# Nanobody variants against an Enterobacterales PRD domain-containing protein

The target was a PRD domain-containing protein from Enterobacterales.

Target sequence: MVEQRLIILRQGGVIDQDIYDNMLDVVHDLENIWLIPVHNPQGEMALTHMASAFMRSRRGEQISPLDKIVLVKIEQSELYDQIVTIHHSLIEKFAVTLHPNEEGYLLVNLYGLMLSIEKD

Starting nanobody, numbered sequentially: ELQLVESGGGLVQAGGSLTVSCAASGFSLRRFIMGWSRQAPGKERELVAYIARGGSALYEDTVKGRFTISRDNAKNTLYLQMNSLKPEDTAMYYCARTIGRLLEGSYWGQGTQVTVSG

This is the structural model for those sequences.
Amino acid sequence: MVEQRLIILRQGGVIDQDIYDNMLDVVHDLENIWLIPVHNPQGEMALTHMASAFMRSRRGEQISPLDKIVLVKIEQSELYDQIVTIHHSLIEKFAVTLHPNEEGYLLVNLYGLMLSIEKD
Amino acid sequence: ELQLVESGGGLVQAGGSLTVSCAASGFSLRRFIMGWSRQAPGKERELVAYIARGGSALYEDTVKGRFTISRDNAKNTLYLQMNSLKPEDTAMYYCARTIGRLLEGSYWGQGTQVTVSG
Repeated sequence: MVEQRLIILRQGGVIDQDIYDNMLDVVHDLENIWLIPVHNPQGEMALTHMASAFMRSRRGEQISPLDKIVLVKIEQSELYDQIVTIHHSLIEKFAVTLHPNEEGYLLVNLYGLMLSIEKD
Repeated sequence: ELQLVESGGGLVQAGGSLTVSCAASGFSLRRFIMGWSRQAPGKERELVAYIARGGSALYEDTVKGRFTISRDNAKNTLYLQMNSLKPEDTAMYYCARTIGRLLEGSYWGQGTQVTVSG
């Protein structure tokens, strides 16, 4: 369960309590507002990544930005406007400001979740 | 170019059945949450039913058990089968494309009138 994964991260000191609480709200909204299933291995990876991205941003740690070629592919998808709307709704739950270099990777993860729905 | 065209409305007696259709063009309807809303005279528009991207359907309590939402992805068409119709079901029925359950990013068709008499 994705919630159990988040509990382990909190108990292990990987994520702070407020990030954990915000991630529970993210899980709720993805499933109940945006109707994107996340109780699966891909959702667990995407949400673990998101939690880690906010912790890196809190600590002032930087990563290399996503390759622009990858972003262009996502920007050209008919899913893009949905993904951006959903992404912005989710990140505003956090008091921590996400580092700009993290956004592309989070958009890729949402894109992957949306594509996994289509496999059915 | 993006269009939602509803059809199949009409006059039906209470207790009867009717199916309304929505032809979508300019996008793949399976990639969005698709739904039906309705607006009765003097009332606010309300969501009736929707179908999630993965195919799960949800219904408002007042239509649950009587209405069935479905889609044909190959025809890019959304349906609402309405059974056991009541006079209070009389409304303009609109096809909706949304990205969230609370009608986020909604796009609507022109509607089709359903009138239930008796």

All structures and changes in binding were computed, not measured.

## Leucine in place of Ile99

In the starting nanobody, Ile99 of CDR3 lay against target Trp34, Gln82 and Thr85. Leucine was predicted to be severely damaging, and the starting design remained the current lead. The candidate had no reliable binding pose. Since the two residues are isomers, side-chain shape probably mattered here.

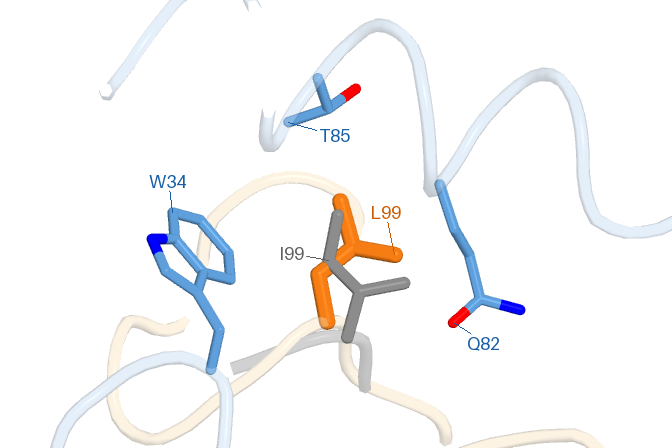
Leucine (orange) in place of Ile99 (gray), with target Trp34, Gln82 and Thr85 (blue). Throughout, dashed lines are the polar contacts of just the one model drawn; the discussion ignores those that don't recur across predictions.

## Valine in place of Arg53, methionine in place of Glu104

Arg53 of CDR2 hydrogen-bonded to the target's Trp34 backbone and Gln82, and rested against Met114 and Ile117. Glu104 of CDR3 touched target Trp34. The modelled interaction became far weaker, and both mutations were dropped. No dependable pose emerged. Valine lacks arginine's reach and hydrogen-bond donors, a plausible cause, although methionine may have contributed.

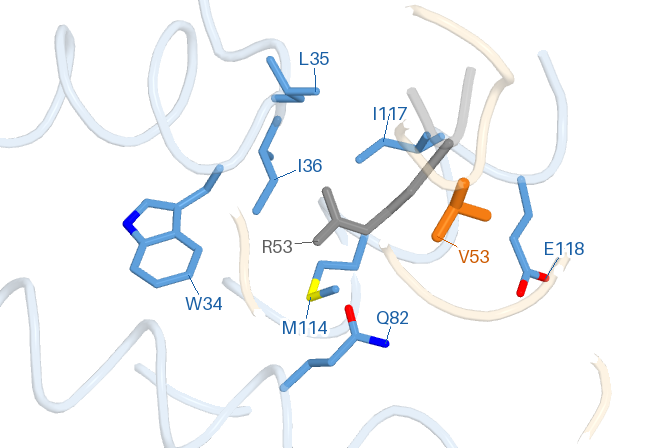
Valine in place of Arg53, with target Trp34, Gln82, Met114 and Ile117.

## Threonine in place of Ser28, leucine in place of Arg31

In CDR1, the Ser28 backbone hydrogen-bonded to target Glu78. Arg31 touched target Glu78 and Leu79, formed a salt bridge with Glu118 and bonded through its backbone to Gln82. The pair was predicted to be advantageous, and this candidate became the current lead.

Thr28 added a second hydrogen bond to target Glu78, while Leu31 kept arginine's contacts except those with Glu118. Nanobody Glu104 lost contact with target Trp34. The extra bond and nonpolar packing against target Leu79 may have outweighed these losses, but neither mutation was tested alone.

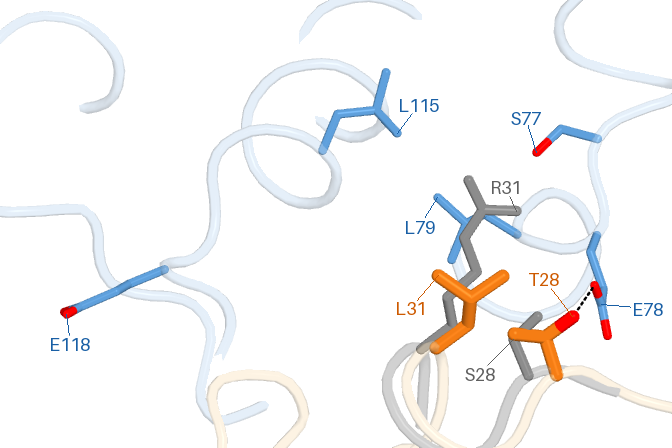
Threonine in place of Ser28 and leucine in place of Arg31, with target Glu78, Leu79 and Glu118.

## Serine in place of Arg30, lysine in place of Arg53

Arg30 of CDR1 lay against the similarly charged target Lys119, and Arg53 bridged target Trp34 and Gln82. The modelled interaction weakened sharply, so the current lead stood. The candidate could not be placed with confidence. Lysine preserves charge but may not reproduce arginine's hydrogen bonds; serine's share was unknown.

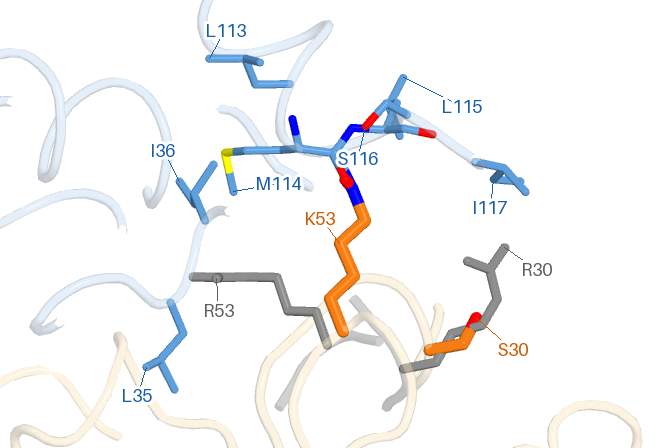
Serine in place of Arg30 and lysine in place of Arg53, with target Leu35, Met114 and Ile117.

## Asparagine in place of Gly100

Gly100 of CDR3 only grazed target Ile33 and Trp34. With asparagine, the modelled interaction grew stronger, and the mutation joined the current lead. Asn100 settled against both residues, suggesting that it filled space that glycine, with no side chain, had left empty.

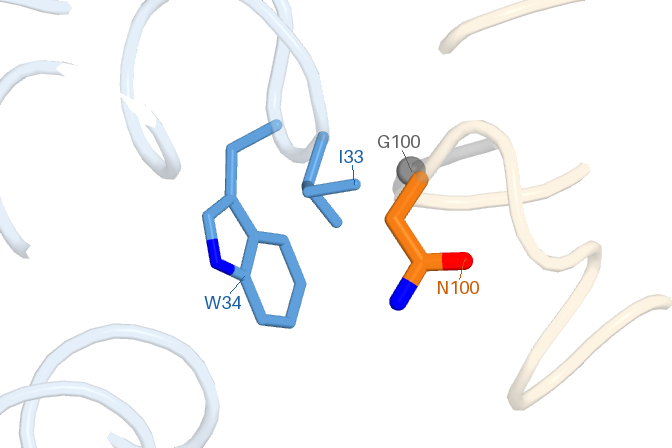
Asparagine in place of Gly100, with target Ile33 and Trp34.

## Tyrosine in place of Phe32, phenylalanine in place of Arg53

Phe32 of CDR1 rested on target Gln82, one of the hydrogen-bond partners of nanobody Arg53. The combination was predicted to be damaging and was not kept.

Tyr32 retained its contact. Phe53 touched target Leu79, Met114, Ile117 and Glu118 but made neither of arginine's hydrogen bonds. Nanobody Arg30 left target Lys119 for a salt bridge with Glu118, and nanobody Leu31 and Leu58 gained packing. These additions apparently could not replace the lost bonds.

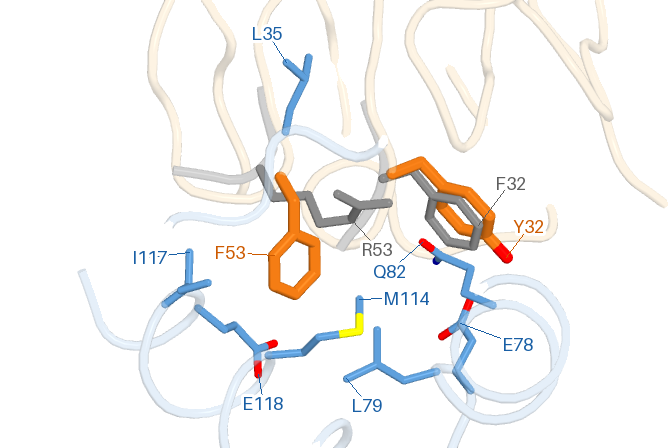
Tyrosine in place of Phe32 and phenylalanine in place of Arg53, with target Leu79, Gln82, Met114 and Ile117.

## Tyrosine in place of Phe32, phenylalanine in place of Leu103

Phe32 touched target Gln82, whereas Leu103 of CDR3 had no consistent partner. A stronger modelled interaction carried both mutations into the current lead. Tyr32 still met Gln82, Phe103 found no lasting contact, and nanobody Arg101 gained packing against target Ile33. The mutated residues' own contacts did not explain the gain, but the result pointed to Phe53 as the previous candidate's likely liability.

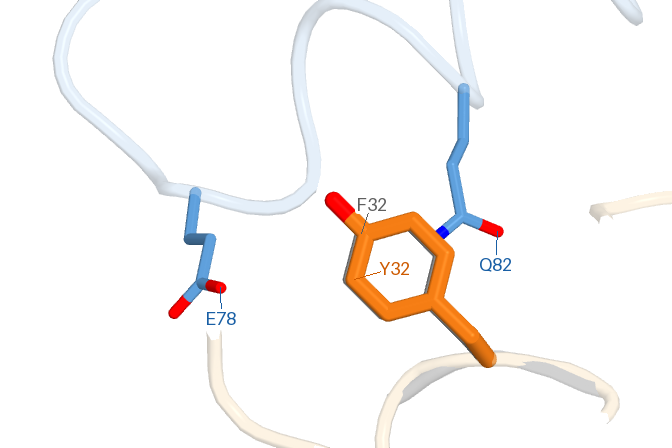
Tyrosine in place of Phe32, with target Glu78 and Gln82.

## Tyrosine in place of Arg101

Arg101 of CDR3 hydrogen-bonded to the target's Asn32 backbone, paired backbone to backbone with Ile33, and lay against Ile33 and Leu35. Tyrosine was predicted to be highly damaging and was discarded. It kept the backbone pairing and touched all three target residues, but lost the bond to Asn32. That bond, or arginine's charge and flexibility, probably mattered more than the ring's packing.

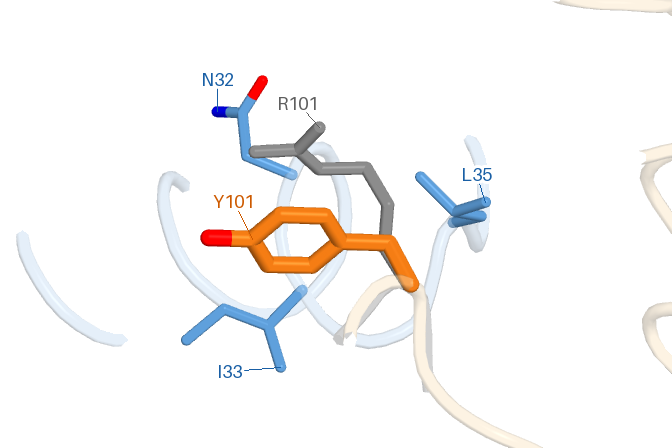
Tyrosine in place of Arg101, with target Asn32, Ile33 and Leu35.

## Alanine in place of Tyr32, tyrosine in place of Gly54

Tyr32 leaned on target Gln82, and Gly54 of CDR2 skimmed target Ile117, Glu118 and Asp120. The modelled interaction was much weaker than the current lead's, and no trustworthy pose was found. Removing one ring may have cost packing, while adding the other may have crowded CDR2.

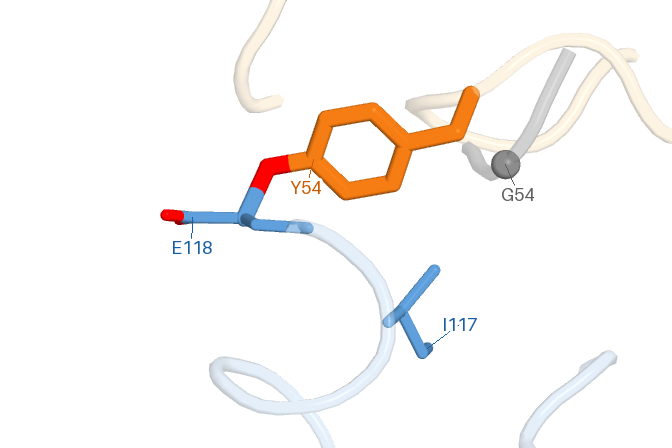
Tyrosine in place of Gly54, with target Ile117 and Glu118.

## Glutamine in place of Arg53, proline in place of Ile99

Arg53 and Ile99 both engaged target Trp34 and Gln82. Replacing them was predicted to be very damaging, leaving the current lead unchanged. The binding geometry was uncertain. Glutamine is shorter than arginine and uncharged, and proline constrains the backbone, so either could have disrupted this patch.

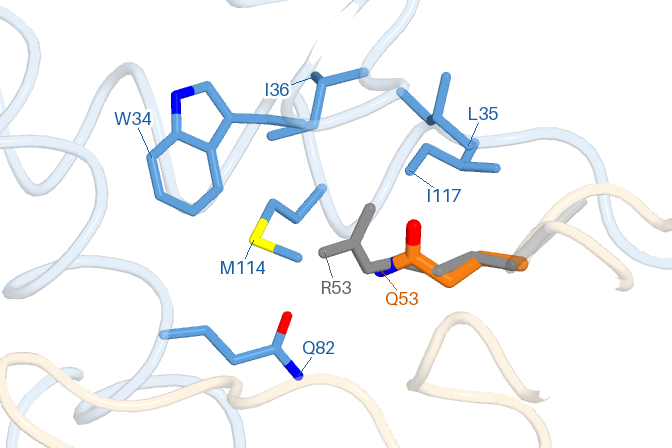
Glutamine in place of Arg53, laid onto the earlier design's pose, with target Trp34, Gln82, Met114 and Ile117.

## Phenylalanine in place of Arg53, leucine in place of Gly105

Arg53 bonded to target Trp34 and Gln82, while Gly105 of CDR3 made no persistent contact. The modelled interaction weakened greatly, and the candidate was set aside. It lacked a reliable pose; leucine may have strained the loop, compounding the loss of arginine.

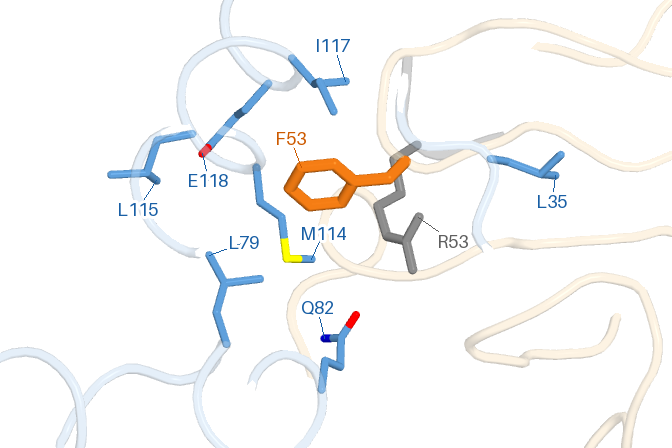
Phenylalanine in place of Arg53, with target Gln82, Met114 and Ile117.

## Leucine in place of Tyr32, threonine in place of Ile99

Tyr32 and Ile99 shared target Gln82, with the isoleucine also reaching Trp34 and Thr85. This pair was predicted to be strongly damaging and was not adopted. Its contacts could not be assigned confidently, but two smaller side chains probably covered the target helix less well.

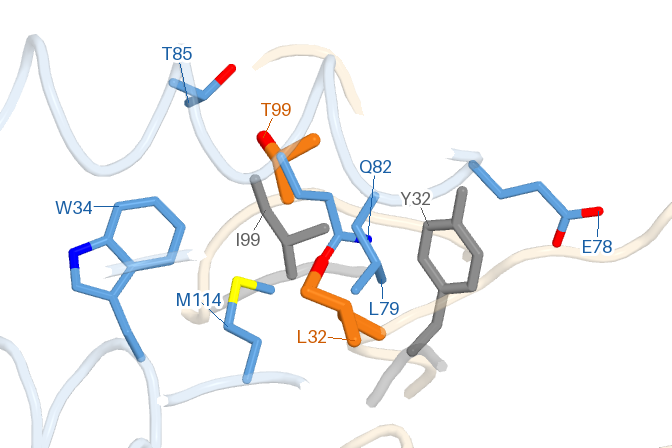
Leucine in place of Tyr32 and threonine in place of Ile99, with target Trp34, Gln82 and Thr85.

## Phenylalanine in place of Arg53, histidine in place of Arg101

Both arginines hydrogen-bonded to the target backbone, at Trp34 and Asn32 respectively. Relative to the current lead, the modelled interaction became far weaker. No convincing pose resulted, perhaps because neither ring could reproduce those bonds.

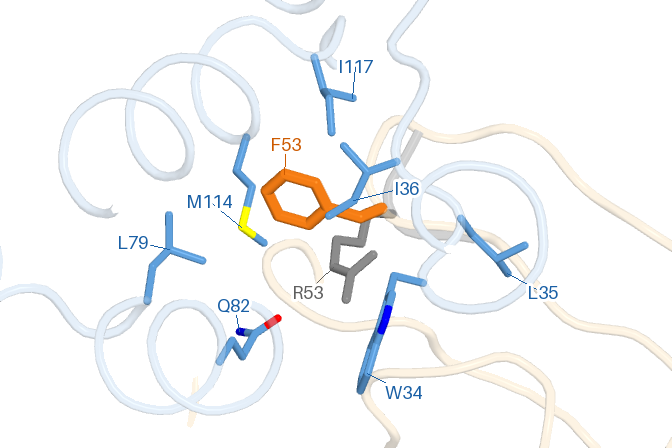
Phenylalanine in place of Arg53, with target Trp34, Gln82 and Met114.

## Asparagine in place of Leu58, tyrosine in place of Ile99

Leu58 of CDR2 had no regular partner, while Ile99 sat against target Trp34, Gln82 and Thr85. The mutations were predicted to be advantageous, and both entered the current lead. Tyr99 kept isoleucine's contacts and extended to target Asp81; Asn58 remained without a stable contact. The broader aromatic surface was the likelier source of the gain, although it was not tested separately.

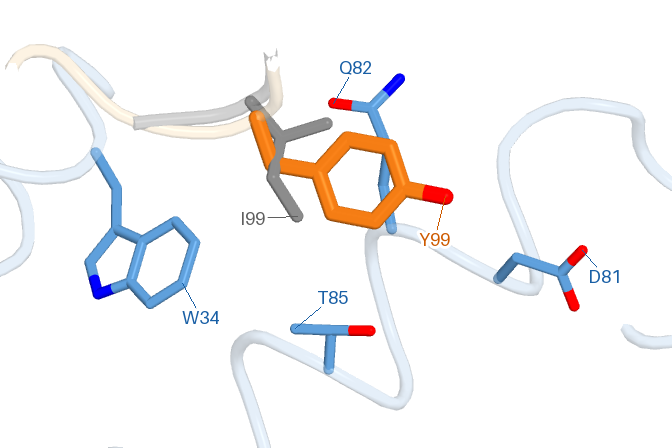
Tyrosine in place of Ile99, with target Trp34, Asp81, Gln82 and Thr85.

## Histidine in place of Tyr32, asparagine in place of Tyr99

Both tyrosines touched target Gln82, and Tyr99 also covered target Trp34, Asp81 and Thr85. The modelled interaction got weaker, so the tyrosines stayed. His32 added a hydrogen bond to target Gln82, but Asn99 no longer reached target Asp81 or Thr85. The lost coverage seemingly outweighed the new bond.

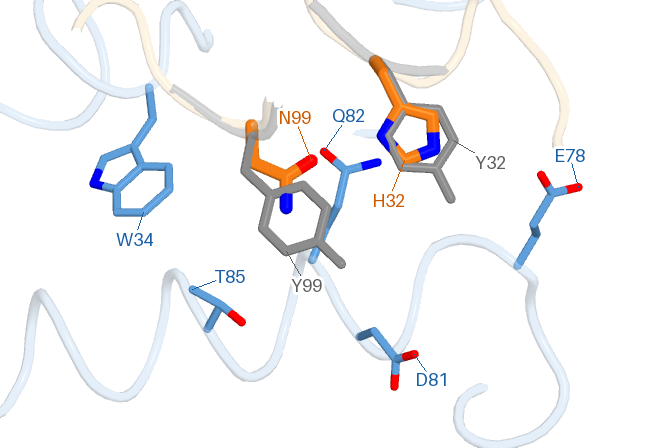
Histidine in place of Tyr32 and asparagine in place of Tyr99, with target Trp34, Asp81, Gln82 and Thr85.

## Lysine in place of Leu31, valine in place of Arg53

Leu31 lay against target Glu78 and Leu79, and Arg53 spanned target Trp34, Gln82, Met114 and Ile117. Predicted to be severely damaging, these mutations were rejected. Lys31 formed a salt bridge with target Glu78, but Val53 touched only target Ile117, and nanobody Tyr32 lost target Gln82. The new charge pair probably could not compensate for removing arginine.

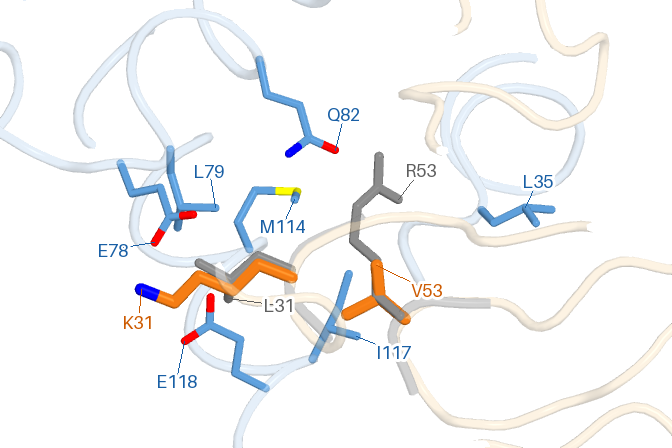
Lysine in place of Leu31 and valine in place of Arg53, with target Glu78, Gln82 and Ile117.

## Phenylalanine in place of Tyr50, asparagine in place of Gly54

In CDR2, Tyr50 contacted target Leu35, and Gly54 brushed the target's end, from Ile117 to Asp120. The pair was predicted to be tolerated, with essentially no change, and the current lead was retained. Both positions kept their contacts, suggesting that the tyrosine hydroxyl was dispensable. Nanobody Arg101 lost its bond to target Asn32, so that bond alone may not explain arginine's value there.

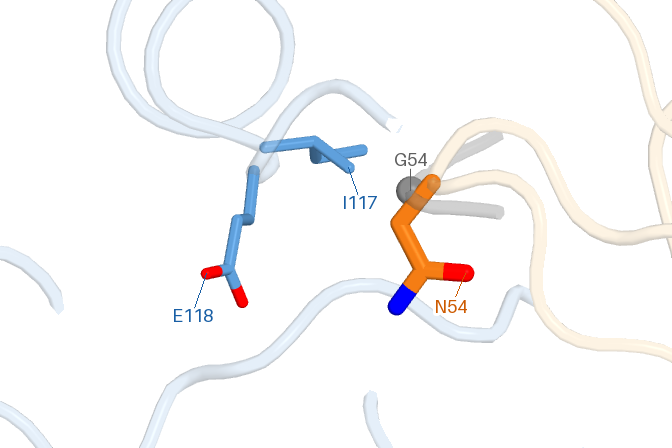
Asparagine in place of Gly54, with target Ile117 and Glu118.

## The resulting design

The best design overall was the candidate that introduced Asn58 and Tyr99, which also carried Thr28, Leu31, Tyr32, Asn100 and Phe103. Its modelled interaction was far stronger than the starting nanobody's, and its interface was predicted with confidence. The framework also took part, with a salt bridge from Arg71 and a hydrogen bond from Asn73 to target Asp120.

Final sequence: ELQLVESGGGLVQAGGSLTVSCAASGFTLRLYIMGWSRQAPGKERELVAYIARGGSANYEDTVKGRFTISRDNAKNTLYLQMNSLKPEDTAMYYCARTYNRLFEGSYWGQGTQVTVSG

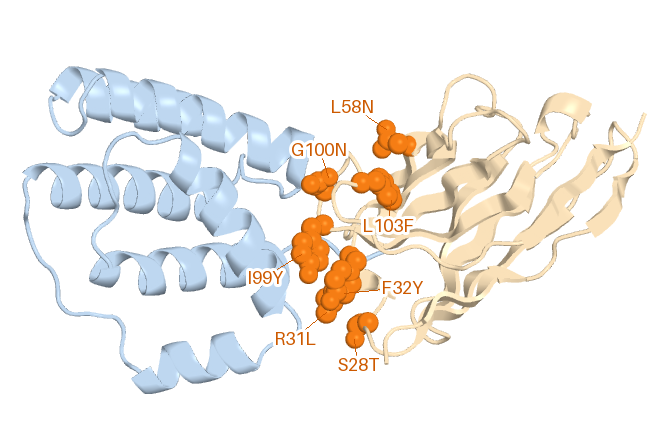
The final complex, with the target pale blue, the nanobody pale orange and side chains that differ from the start as orange spheres.

## What the predictions favored

The predictions favored a binder that engaged target Trp34 and Gln82 from several loops. In the nanobody, this meant arginine at 53 to hydrogen-bond to both, tyrosine at 99 to cover them and reach target Asp81 and Thr85, and an aromatic ring at 32. Asparagine at 100 and arginine at 101 extended the interface around target Ile33, while threonine at 28 and leucine at 31 together suited target Glu78 and Leu79. Either tyrosine or phenylalanine at 50 served against target Leu35.

The predictions argued against replacing nanobody Arg53 or Arg101, placing leucine, proline, threonine or asparagine at 99, or shrinking residue 32. Most of this evidence came from paired mutations, including every replacement of Arg53, yet no added packing or salt bridge rescued a candidate that lacked that arginine.